# Design review: a minibinder against Streptomyces glyoxalase

Target sequence: MTILKTYARLWTEDLDRALPLLEQLTGAQVDLRLTFHAVELAALGDFLVIAGPADERAKYAHASATVVVDDLDDLRTTLTAAGATVTTPTTAGPTGRFLYARHLDGAEIEYVEWTPELRRRLLGR

Starting binder sequence: KKKKDDDDDDDEELQKLQDIFYSIANLFYEAHEKGNEKKMKKFLKLAQKFLKKIKKVLKKKGLKEEVELYEIWLDDLEEQIEEQQQQQ

Predicted complex (target, then binder):
């Protein structure tokens, strides 16, 4: 199992208001933008920006990062062997499968396995 | 409050369709884990039906780049069925 990408999560009311500063700071362009439930998501550099009404984006505030891995099942096994708790079981989302896990120290992270074609488009591998 | 804006109606419709689509995808993956090709094909057809509806709403909202994400998703499901058939 390999970590392919780590995103710091940011929360905002309006994606289009938040993106220009981040584009300037990172020197990157948005390479993934989508809707999921009542929020919009945009990936830019090492940031994942989650935008929507306060009560909707708050549903995602419990996790500090989104970590993309090449093998979500192997990751889950490693996490549970280390005493982490799976707080959202493996399920389908807009880019592939994901889960949420809370580590023993209390940190909660979304772990994602992208679909093969999306991985190739975003990482070239 | 009454809904007055087509965008608000489209947002609610998109959310419902996405929830259904992801539920179908989860059922596909469960069938895949069990090697049940018949159920995989059933859920693929159902996913295609809801993807057509999602694409209409996304195009109406001007979200053409997001349509490609759903097409990639569907292609991955089709590929998984083909890979399973080749293993027989």
């Amino acid at each position: 199992m390999t970590i392919l990408k780590t995103y710091a999560r940011l929360w905002t009311e309006d994606l289009d208001r938040a993106l220009p500063l981040l584009e300037q700071l990172t020197g990157a362009q948005v390479d993934l933008r989508l809707t999921f439930h009542a929020v919009e998501l945009a990936a830019l550099g090492d940031f994942l920006v989650i935008a929507g009404p306060a009560d909707e984006r708050a549903k995602y505030a419990h996790a500090s990062a989104t970590v993309v891995v090449d093998d979500l099942d192997d990751l889950r096994t490693t996490l549970t062997a280390a005493g982490a708790t799976v707080t959202t079981p493996t399920t389908a989302g807009p880019t592939g499968r994901f889960l949420y896990a809370r580590h023993l120290d209390g940190a909660e992270i979304e772990y994602v396995e992208w679909t093969p074609e999306l991985r190739r488009r975003l990482l070239g591998r | 409050k009454k809904k007055k804006d087509d965008d608000d109606d489209d947002d609610e419709e998109l959310q419902k369709l996405q929830d259904i689509f992801y539920s179908i995808a989860n059922l596909f993956y469960e069938a895949h884990e069990k090697g049940n090709e018949k159920k995989m094909k059933k859920f693929l057809k159902l996913a295609q039906k809801f993807l057509k509806k999602i694409k209409k709403v996304l195009k109406k909202k001007g979200l053409k780049e997001e349509v490609e994400l759903y097409e990639i998703w569907l292609d991955d499901l089709e590929e998984q069925i083909e890979e399973q058939q080749q293993q027989q």

All structures and outcomes here are computed predictions, and none has been confirmed by experiment.

## Around target L32–H37 and A92–P94

The first trial, L69→A in binder helix 3, greatly underperforms the starting design in silico. Leucine rests against target L32, L34 and L118, whereas with alanine the model cannot place the binder reliably. A methyl group is probably too small to cover this hydrophobic patch.

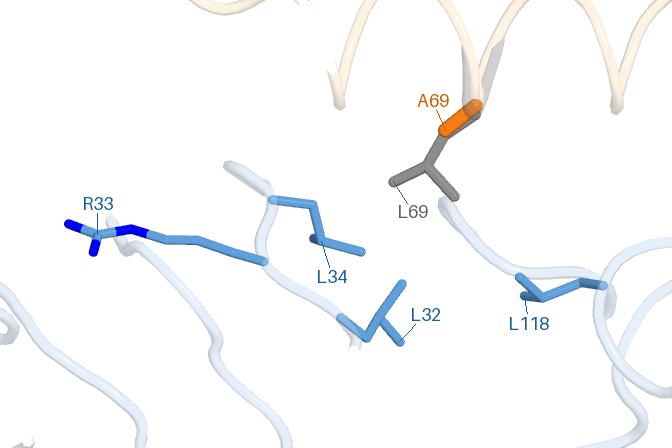
Binder L69→A, overlaid on the earlier pose near target L32, L34 and L118, with the old side chain gray, the new one orange and target residues blue. In every panel, a dashed line is a polar contact in that particular model; the text goes by what most predictions agree on, which may be fewer bonds.

Y22→R, in binder helix 1, is predicted to be very harmful. Tyrosine lies against target F36, A92, G93 and P94, and arginine yields no dependable complex. A flexible, charged side chain seems ill suited to this largely nonpolar surface.

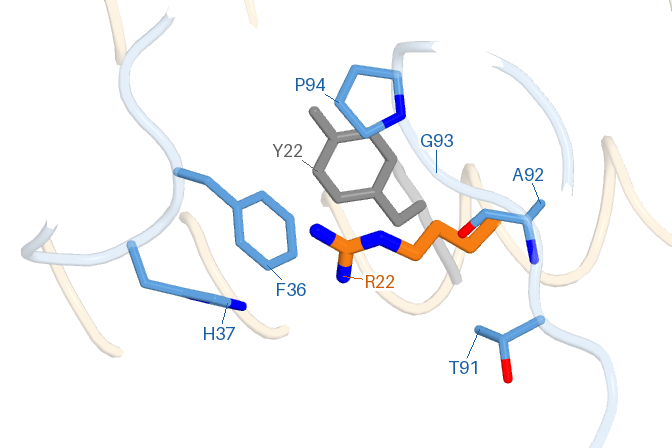
Binder Y22→R beside target F36, A92, G93 and P94.

With E66→L in helix 3, the binder is far less likely to bind, by the model. Glutamate contacts target L34 and T35 and hydrogen-bonds to the backbone and side chain of T35. Leucine's side chain cannot make these bonds, which may be why the binder's placement becomes uncertain.

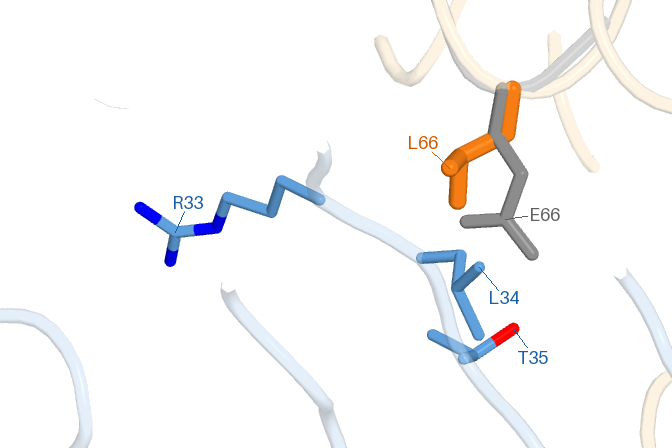
Binder E66→L, overlaid on the earlier pose near target R33, L34 and T35.

The replacement Y22→M underperforms in silico. Methionine still reaches target F36, G93 and P94 but not A92. Among other shifts, binder W73 loses its hydrogen bond to target G93 and its contact with G96. Hydrophobicity alone appears insufficient here, and a flat ring may fit better.

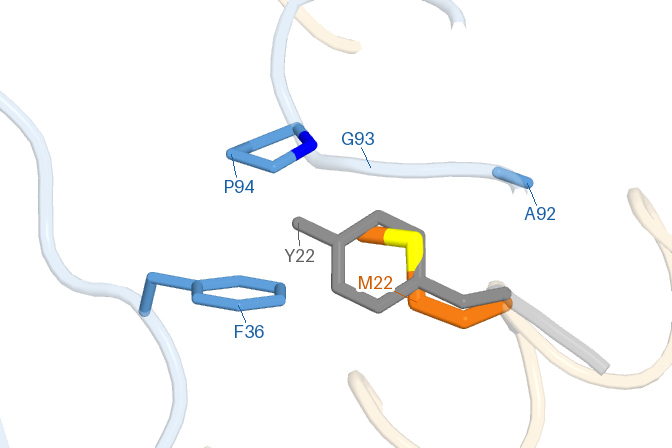
Binder Y22→M with target F36, A92, G93 and P94.

In helix 1, D19→I is predicted to be harmful. Aspartate hydrogen-bonds to target H37, which isoleucine only grazes, and the bond from binder N26 to target T91 also disappears. The histidine seems to prefer a polar partner.

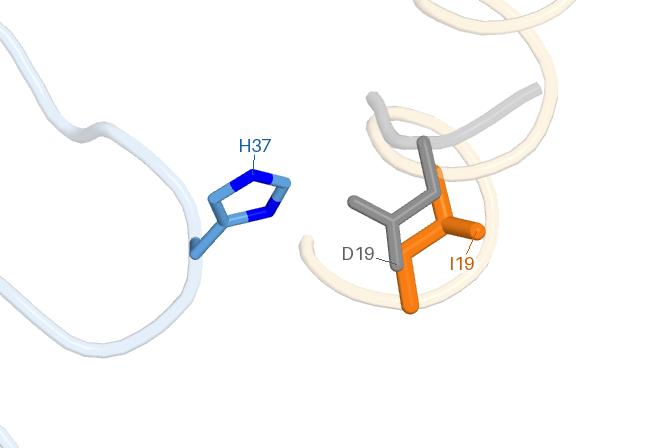
Binder D19→I next to target H37.

E66→R underperforms by a wide margin in silico. Glutamate's bonds to target T35 give way to a complex the model cannot settle on. A backbone NH needs an acceptor, which a carboxylate supplies and neither an arginine nor a leucine side chain does, so the two results may share a cause.

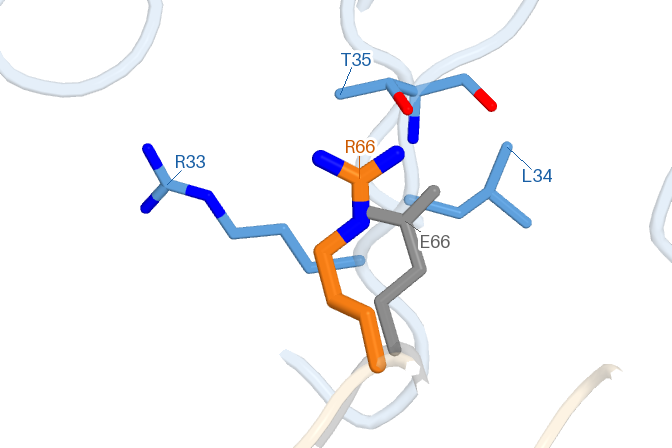
Binder E66→R, overlaid on the earlier pose near target R33, L34 and T35.

L63→P, in a binder loop, makes binding less likely, by the model. Leucine brushes target T35, while proline has no consistent contact. Binder W73 also loses its bond to target G93 and its contact with G96, so proline's restricted backbone may shift the helix that follows.

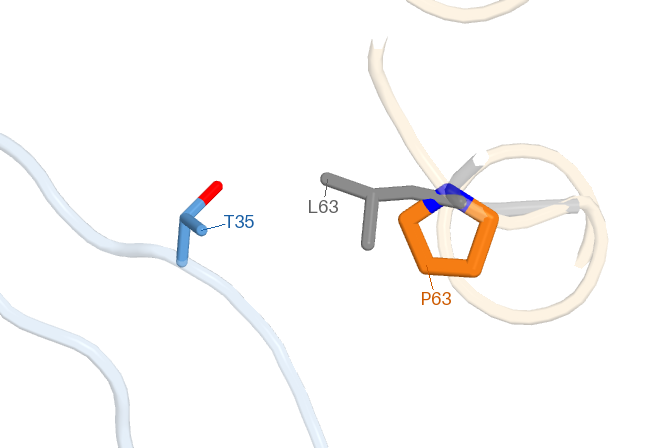
Binder L63→P near target T35.

The helix 1 replacement L14→I is predicted to be harmful, leaving the starting design as the parent sequence. Leucine's marginal contact with target T35 fades, and binder W73 again loses its bond to target G93 and contact with G96. Isoleucine branches close to the backbone and may sit less comfortably in the helix.

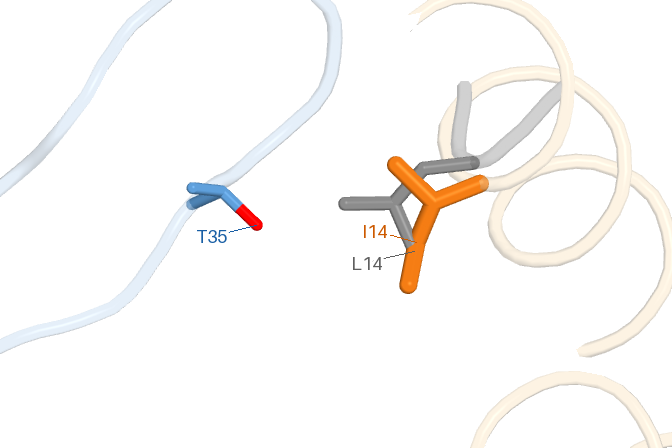
Binder L14→I near target T35.

## Helix 1 facing target R97 and A92

Y29→W strongly outperforms the parent sequence in silico and is carried forward. Both rings lie against target R97. Binder Q18 trades its bond to the target T35 side chain for one to the H37 backbone, and binder N26 loses its bond to target T91. The larger indole plausibly offers arginine a better cation–π surface, though the contacts alone do not explain so large a gain.

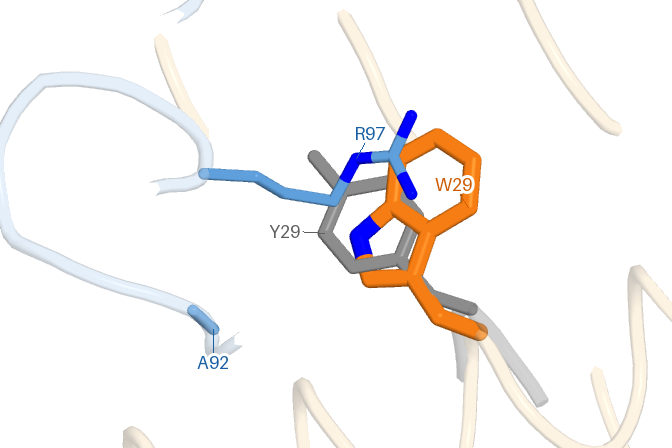
Binder Y29→W with target A92 and R97.

On this new parent sequence, A25→V is predicted to be very harmful. Alanine only skims target A92, whereas valine presses against it. Some contacts appear elsewhere, but binder Y22 leaves target A92 and binder Q18 loses its bonds to the backbone of target T35 and H37. The extra bulk may wedge helix 1 out of position.

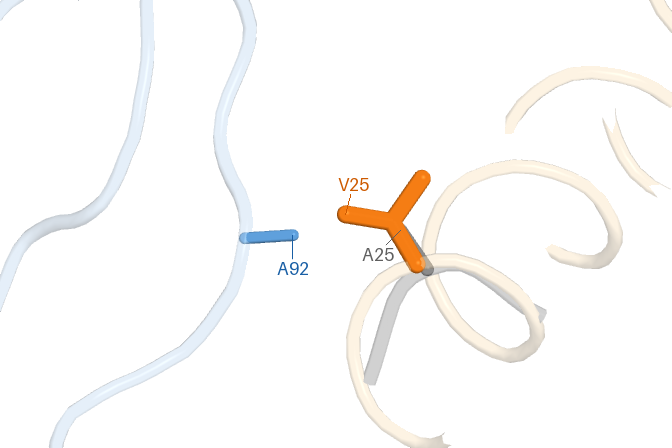
Binder A25→V opposite target A92.

## The target's L34–A38 edge

L14→K leaves the design much less likely to bind, by the model. In the current parent sequence, leucine sits against target T35. Lysine hydrogen-bonds to that threonine instead, but binder Q15 loses target A38 and binder Q18 loses its bond to the target H37 backbone. As with isoleucine, replacing this leucine seems to disturb how the binder is seated.

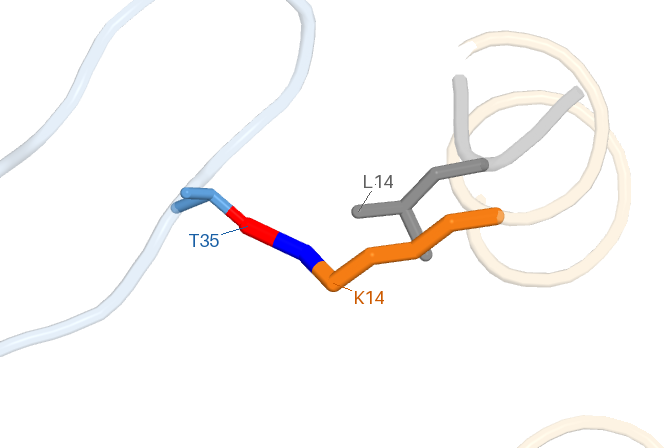
Binder L14→K beside target T35.

Y22→F outperforms in silico and joins W29 in the parent sequence. Phenylalanine keeps tyrosine's contacts with target F36, A92, G93 and P94, while binder Q18 gains contact with target F36 and binder L69 with target L118. Taken with arginine and methionine, this suggests that the site favors an aromatic ring and does better without the hydroxyl.

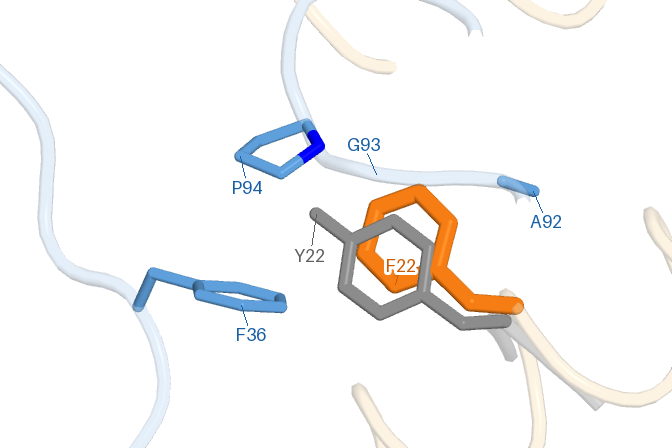
Binder Y22→F among target F36, A92, G93 and P94.

The model predicts E66→D to be very harmful. Aspartate retains the contact with target L34 and the bond to the T35 backbone, but no longer rests against T35 or bonds to its side chain. Since the charge is unchanged, glutamate's longer reach probably matters as well as its carboxylate.

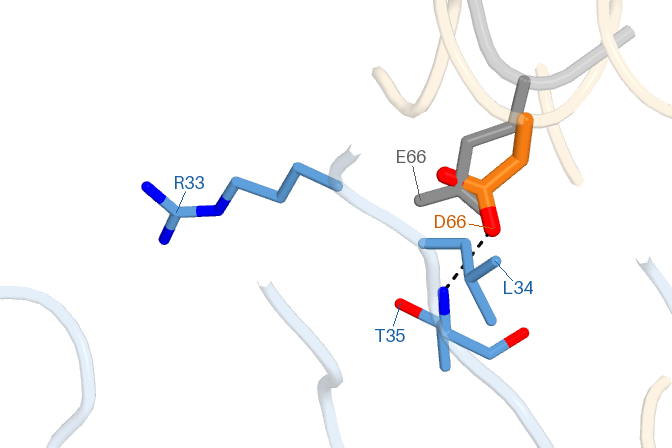
Binder E66→D with target R33, L34 and T35.

With Q18→F in helix 1, the design heavily underperforms in silico. Glutamine bonds to the backbone of target T35 and H37 and touches F36, while phenylalanine produces no trustworthy arrangement. A bulky ring presumably leaves those backbone groups without a partner.

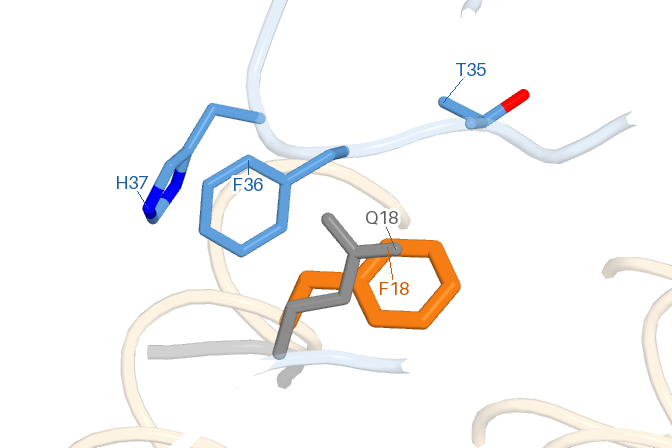
Binder Q18→F near target T35, F36 and H37.

Q18→K makes binding far less likely, by the model. Lysine bonds to the backbone and side chain of target T35 but gives up H37 and F36, and other losses include the contact between binder F22 and target F36. Glutamine's amide can both donate and accept hydrogen bonds, so it likely bridges this backbone as a donor alone cannot.

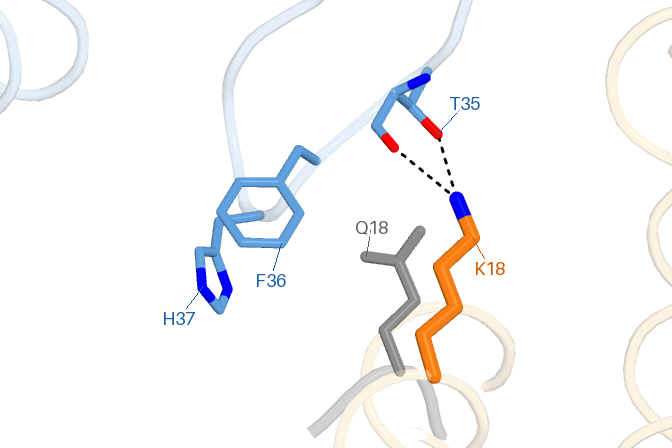
Binder Q18→K near target T35, F36 and H37.

## Helix 3 facing target A92–G96

W73→F is predicted to be helpful and is kept. Tryptophan covers target A92, G93, P94 and G96 and bonds to the G93 backbone, whereas phenylalanine touches only G93 and G96. The contacts do not explain the gain, although a smaller ring might settle more easily against the glycines. The result also cautions against blaming earlier setbacks on the lost G93 bond alone.

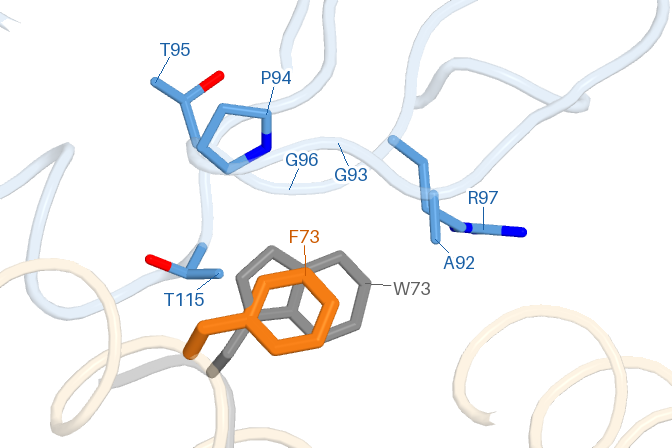
Binder W73→F with target A92, G93, P94 and G96.

## What this target wants from a binder

The best design carries Y22→F + Y29→W + W73→F. It far outperforms the starting design in silico, and its interface is confidently predicted.

Final binder sequence: KKKKDDDDDDDEELQKLQDIFFSIANLFWEAHEKGNEKKMKKFLKLAQKFLKKIKKVLKKKGLKEEVELYEIFLDDLEEQIEEQQQQQ

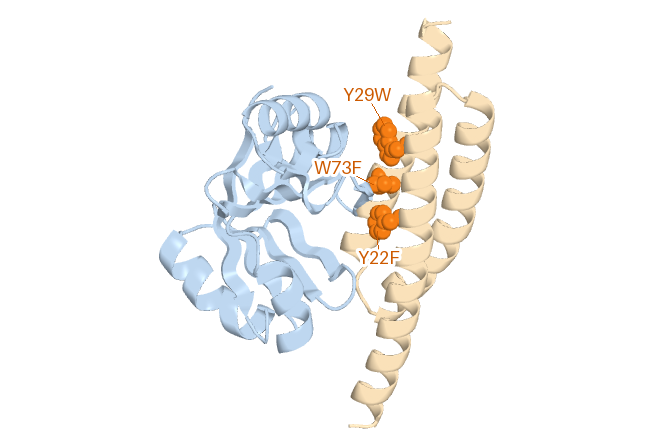
The final complex, with the target pale blue, the binder pale orange and the replaced side chains as orange spheres.

The predictions favor aromatic rings matched to their sites: binder F22 against target F36 and A92–P94, binder W29 against target R97, and binder F73 over target G93 and G96. They also favor leucine's bulk at binder position 69, against target L34 and L118.

Along target T35–H37, the model prefers polar groups of suitable length and bonding pattern: an amide at binder Q18, a long carboxylate at E66 and an aspartate at position 19. Binder Q15, N26, I72 and D76 also contact the target, and binder E68 forms a salt bridge with target R121, but these positions remain untested.

In the binder, the predictions argue against making the tested polar positions hydrophobic, shortening E66 or L69, removing the ring at position 22, or placing positive charge at 14, 18, 22 or 66. They also favor keeping A25 small and leaving L14 and L63 in place, even though these residues make little direct contact with the target.